# Tuning a nanobody against a rhodanese-like protein

The nanobody covered a patch of a Bacteroidota bacterium's rhodanese-like domain-containing protein where charged helices flank a tyrosine-leucine loop and a loop of small residues. Structures and binding effects here were all computed, not measured.

Target: MKKVIFVLMALIATANTAGAQTKSNIVMDLSSERFKAITTNDKAGMVIDLRTTEEITKSGSIAGAVQLDYLAKDAEKQIDKLDKNKTYYIYCASGGRSSDAAEYMEKSGFKRVYTLAKGMTEWLAKGFPVEKK

Starting nanobody: QVKLQQSGGGLVQPGGSLRLSCAASESLSGISSRGWYRQAPGNQRELVATIGRLGTTKYADSVKGRFTISRDNAKNTVYLQMNNLEPGDTAVYYCNLKVFGRGTADIDYWGQGTQVTVSS

Predicted structure:
Amino acid sequence: MKKVIFVLMALIATANTAGAQTKSNIVMDLSSERFKAITTNDKAGMVIDLRTTEEITKSGSIAGAVQLDYLAKDAEKQIDKLDKNKTYYIYCASGGRSSDAAEYMEKSGFKRVYTLAKGMTEWLAKGFPVEKK
Amino acid sequence: QVKLQQSGGGLVQPGGSLRLSCAASESLSGISSRGWYRQAPGNQRELVATIGRLGTTKYADSVKGRFTISRDNAKNTVYLQMNNLEPGDTAVYYCNLKVFGRGTADIDYWGQGTQVTVSS
């Protein structure tokens, strides 16, 4: 009667739960989990904290982030000095500033920009690590 | 505190045109967008048009091709040109100015509203 060969359970859930949403070929919005995973592995990319000094002092920053205060009068001049061929991981408190900055960077010829879609608000709520200085 | 002064509006026949204006009382830094919303009696306030910091515009489907949002940054003013007006465009129109938040949510400023009436 029946010989049971172990059925190889190849259940590949194709659920698109990576937490990434592409806005364009240049800009992609990332979940906090994806942002954390990618920035841990990409040593050549640059993490930019677009928040004010007061915000950073209060909460800390994501590891290795360099501040570029998007509300500063010269924020676009600072962005223009960046190497447009590098990859950038940008964030702010809730995603508003970083979304606007990503649009500016795309129009300015940057090659790859990732945003933290829900900002430091979600990052902190999930208990993800911060650097204080 | 910034105040938004609206002007324009009024009564117009179907197919007519109106231009709304909204001037901010002072120049603000950190403006993320300006826009127009409308509210007919018994309805929720709905988006009509926005213009982002970099000039990117968005329109409600019901007004595309008929309405144009524009701005004059030197005058701290946003405009809504409304062409081919229909009775369904009858509403109170509100201008909006959104400023990037520091820490959490962005801040919305609203004008007092301007009545637009398109008589059938």

Numbering is sequential along each chain. Initially, the binder's CDR2 paired Arg53 with target Glu76 and Asp100, while CDR3 laid Phe100 against target Tyr70, Leu71, Gly96, Arg97 and Asp100.

## T56K and G101Q

T56K with G101Q brought a steep predicted decline in affinity from the starting baseline. Binder Thr56 in CDR2 had hydrogen-bonded to target Glu103 and Lys107, and CDR3's Gly101 had grazed target Arg97. No reliable pose emerged, so repulsion between the lysines remained a guess.

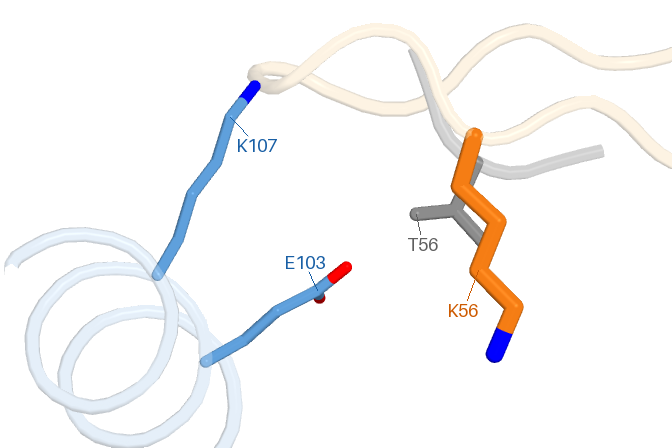
T56K near target Glu103 and Lys107, with the old side chain gray, the new orange and target residues blue. Only one of the repeated predictions is pictured each time, with dashes for its possible hydrogen bonds; some don't hold up in repeat predictions, and the text doesn't count them.

## G103A

The G103A variant's affinity was estimated to exceed the baseline's, and it was kept. This CDR3 position traded a backbone hydrogen bond to target Glu55 for packing against it. Binder Arg53 and Leu54 also gained backbone hydrogen bonds to target Glu103, so the methyl group may have helped indirectly.

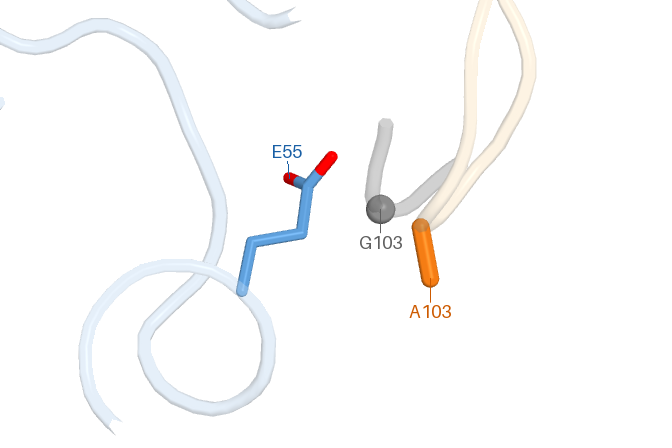
G103A beside target Glu55, with the old binder overlaid on the new pose.

## S32G and A105P

S32G with A105P was classed as improved in predicted affinity and became the baseline. In a shifted pose, CDR3's Pro105 packed against target Glu55 and Leu71, where alanine had only brushed Ser94. CDR1's position 32 stayed peripheral. Binder Arg102 and Asp106 gained salt bridges to target Asp69 and Arg97, respectively. Neither substitution was tested alone.

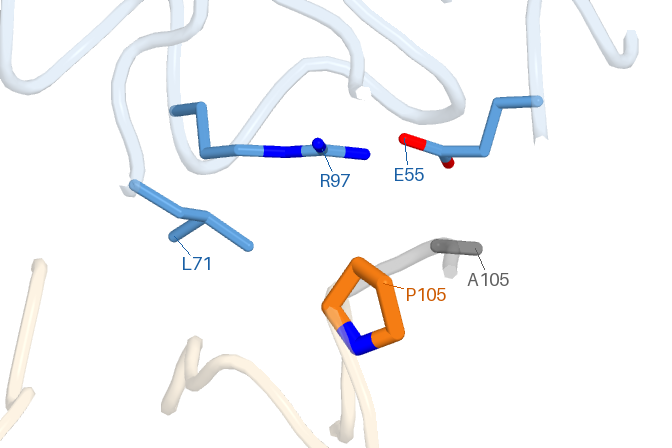
A105P with target Glu55, Leu71 and Arg97, overlaid on the new pose.

## G52F and P105L

G52F with P105L produced a large drop in modelled affinity. CDR2's Phe52 lay against target Glu103 and Tyr104, which glycine had hardly reached, but binder Leu105 lost proline's packing and merely skimmed target Ser94. The pose changed, perhaps to accommodate the added bulk.

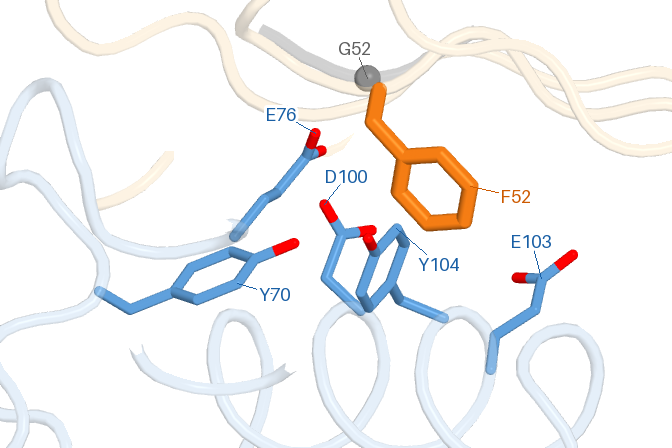
G52F among target Tyr70, Glu76, Asp100, Glu103 and Tyr104, overlaid on the new pose.

## R53G and R102F

Affinity with R53G and R102F was estimated far below the baseline's. The binder lost Arg53's salt bridges to target Glu76 and Asp100, and Arg102's to target Asp69. In a different pose, its Phe102 rested on target Glu55, Leu71 and Arg97, apparently too little compensation.

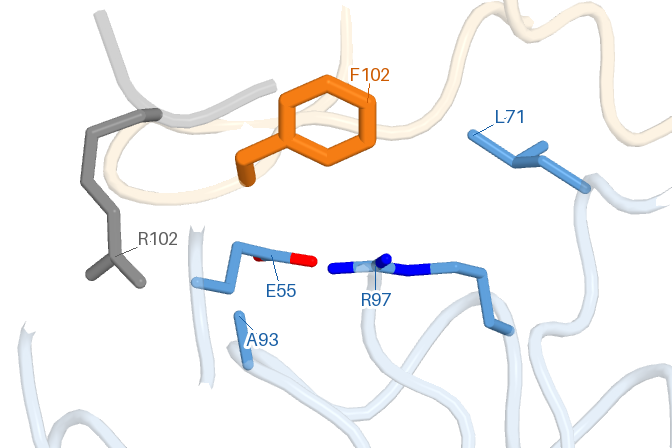
R102F with target Glu55, Leu71, Ala93 and Arg97, overlaid on the new pose.

## R102I and A103G

R102I with the reversion A103G rated as improved in predicted affinity, and both were carried forward. Binder Ile102 gave up the salt bridge to target Asp69 and packed against Thr52, Glu55 and Leu71, whose aliphatic portions plausibly suit a branched hydrophobe. Binder Gly103 regained its hydrogen bond to target Glu55. As the pose shifted, binder Arg53 exchanged its salt bridges for hydrogen bonds to the backbone of target Tyr70 and Leu71.

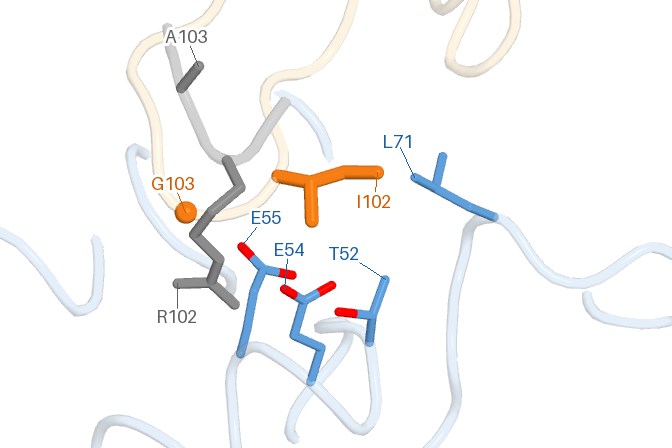
R102I and A103G near target Thr52, Glu54, Glu55 and Leu71, overlaid on the new pose.

## G32A and P105A

G32A with P105A caused a sharp decline in computed affinity. Neither position had held a steady contact in the baseline, and binder Ala32 only grazed target Asp100, so local contacts explained little. Elsewhere, binder Arg53 and Gly101 lost backbone hydrogen bonds to target Asp100 and Arg97, respectively, suggesting altered loop geometry.

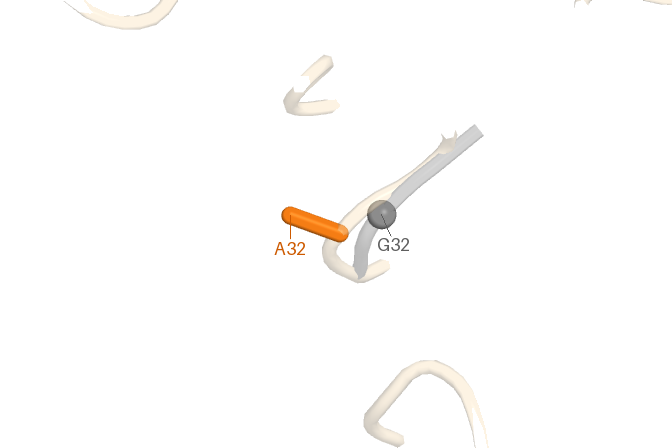
G32A overlaid on the new pose, with no target residue close enough to draw.

## L54V and K58R

The variant with L54V and K58R, both in CDR2, was estimated to bind more weakly than the baseline. The shorter valine kept target Glu76 and Tyr104 but lost Tyr70, while arginine preserved lysine's salt bridge to target Glu103. Reduced packing seemed the likelier cause, though it was not isolated.

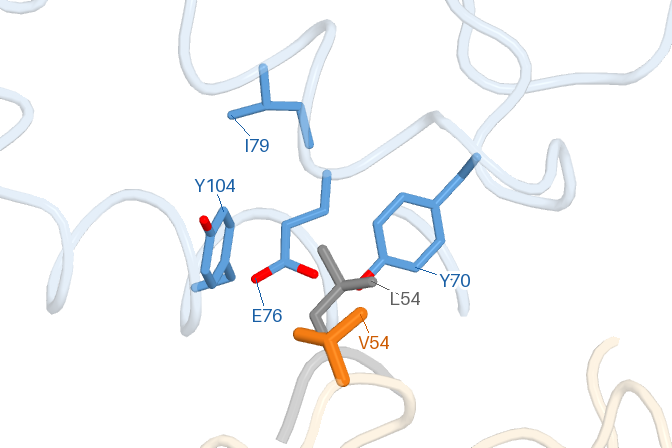
L54V among target Tyr70, Glu76, Ile79 and Tyr104.

## R53D and G103Y

R53D with G103Y left predicted affinity severely compromised. Binder Arg53 had held target Tyr70 and Leu71, and binder Gly103 had bonded to target Glu55. The variant had no trustworthy pose, although a carboxylate near acidic residues and a ring replacing glycine were both plausible liabilities.

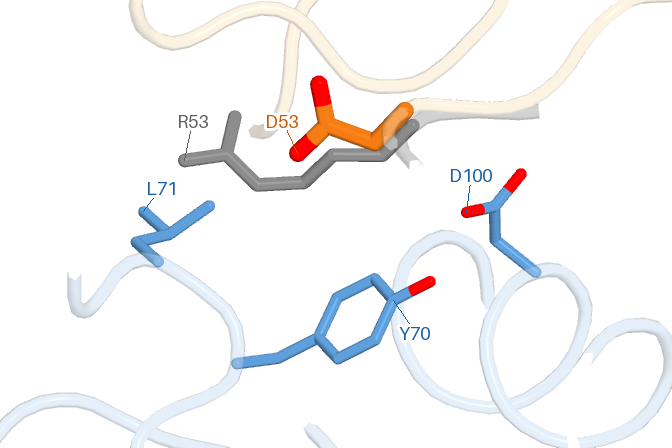
R53D laid onto the earlier pose, near target Tyr70, Leu71 and Asp100.

## G32A and R53F

G32A with R53F gave a large fall in modelled affinity. Binder Phe53 still packed against target Tyr70 and Leu71, but its ring could not replace arginine's hydrogen bonds to their backbone. As in the earlier G32A variant, the alanine brushed target Asp100 and binder Gly101 lost its bond to target Arg97, so either substitution could have contributed.

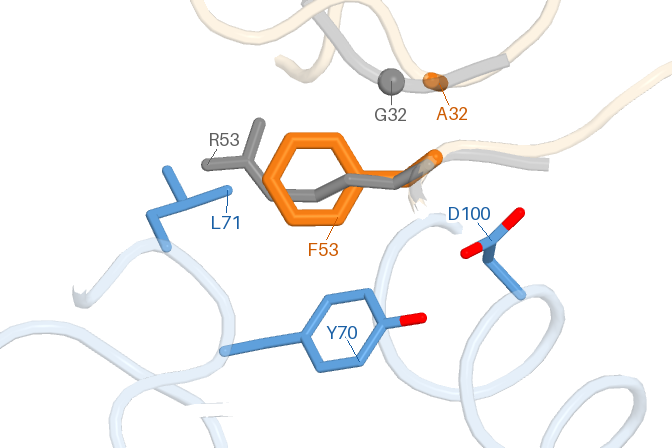
R53F and G32A with target Tyr70, Leu71 and Asp100.

## G30D and P105A

With G30D and P105A, estimated affinity was higher, making this the new baseline. Both positions had lacked steady contacts. Now CDR1's Asp30 skimmed target Leu71, and binder Ala105 skimmed target Ser94, which gained a hydrogen bond from binder Thr104's backbone. Removing proline may have let CDR3 settle. This also cast suspicion on G32A in the earlier pairing with P105A.

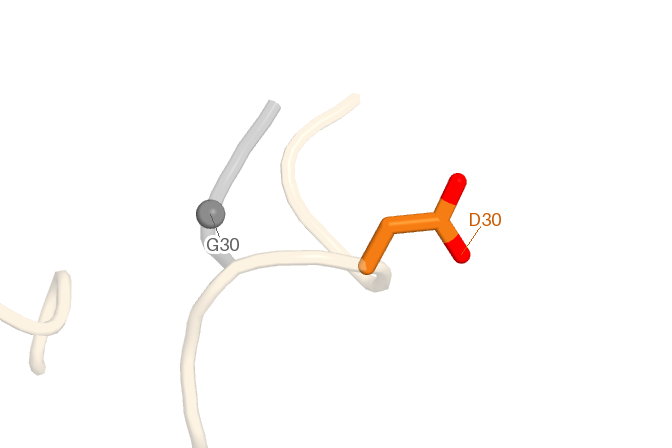
G30D overlaid on the new pose, with no target residue close enough to draw.

## T50R and F100L

T50R with F100L was classed as heavily compromised in predicted affinity. CDR2's Arg50 turned a glancing contact with target Glu103 into a salt bridge. However, binder Leu100 lost phenylalanine's packing against target Tyr70 and Asp100, and binder Arg53 lost its bonds to the Tyr70 and Leu71 backbone.

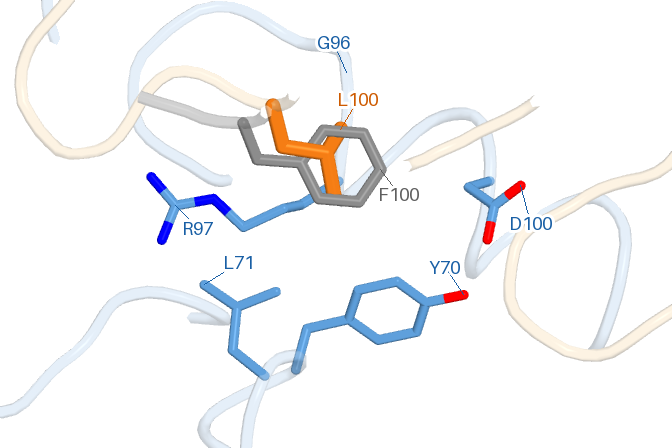
F100L among target Tyr70, Leu71, Gly96, Arg97 and Asp100.

## S33T and D106E

Affinity with S33T and D106E was estimated to be far lower than the baseline's. Binder Asp106 had hydrogen-bonded to target Gly96, and the longer glutamate added bonds to Ser94 and Arg97. CDR1's position 33 moved its light contact from target Asp100 to Ser99. The pose differed, and these contacts did not explain the loss.

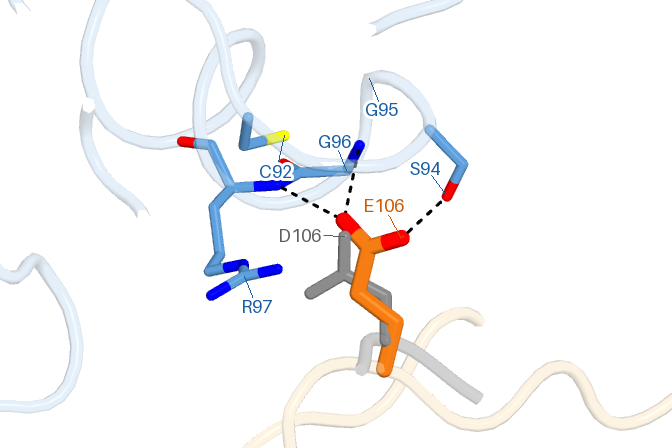
D106E near target Ser94, Gly96 and Arg97, overlaid on the new pose.

## F100L and G101A

F100L with G101A led to a steep decline in computed affinity. Binder Leu100 again missed target Tyr70, and binder Ala101 lacked glycine's backbone hydrogen bond to target Arg97. The pose shifted, returning binder Arg53 to target Glu76. Both F100L variants suggested that the aromatic ring mattered, without isolating it.

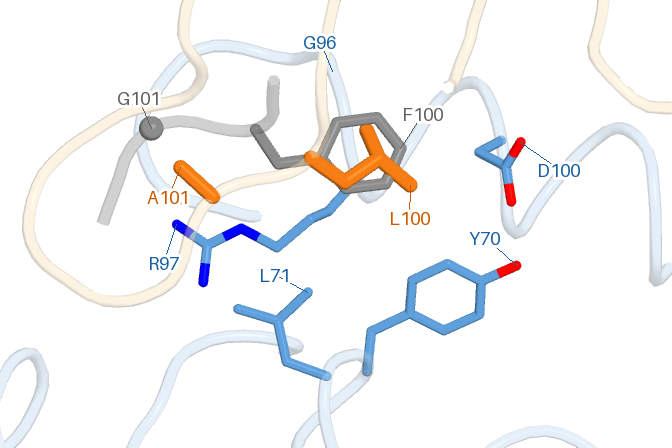
F100L and G101A with target Tyr70, Leu71, Gly96, Arg97 and Asp100.

## D30N and S33R

D30N with S33R left predicted affinity essentially unaltered, and the baseline stayed. Binder Asn30 grazed target Leu71 as aspartate had. Binder Arg33 replaced a faint contact with target Asp100 with a salt bridge to Glu103, possibly redundant because binder Lys58 already paired with that glutamate.

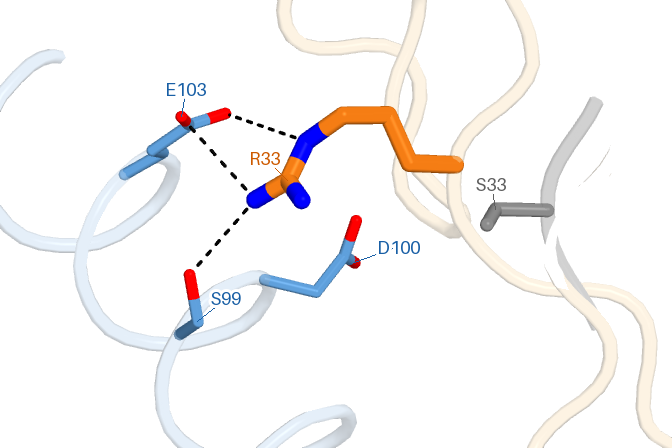
S33R near target Ser99, Asp100 and Glu103.

## What the predictions favored

The best design carried G30D, S32G and R102I, and was predicted to bind far better than the start, with a confidently modelled interface.

Final nanobody: QVKLQQSGGGLVQPGGSLRLSCAASESLSDIGSRGWYRQAPGNQRELVATIGRLGTTKYADSVKGRFTISRDNAKNTVYLQMNNLEPGDTAVYYCNLKVFGIGTADIDYWGQGTQVTVSS

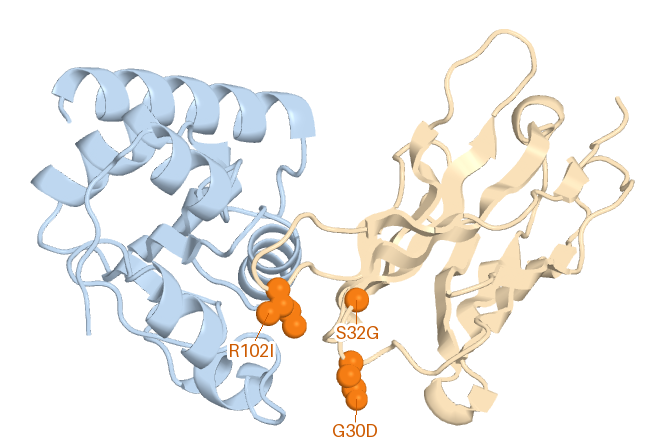
The final complex, with the target pale blue, the binder pale orange and side chains differing from the start as orange spheres.

The predictions favored surrounding target Tyr70 and Leu71 with an aromatic ring at binder position 100, leucine at 54, a branched hydrophobe at 102, and an arginine at 53 that both packed and donated hydrogen bonds. Binder Thr56 and Lys58 covered the helix around target Glu103 with compact packing and a positive charge. In CDR3, Gly101, Gly103 and Thr104 supplied backbone hydrogen bonds, while Asp106 engaged the backbone of target Gly96.

The models disfavored variants that replaced binder Arg53 or Phe100, shortened Leu54, or enlarged Gly32, Gly52, Gly101 or Asp106, though all that evidence came from paired substitutions. Extra salt bridges to target Glu103 brought no evident predicted benefit.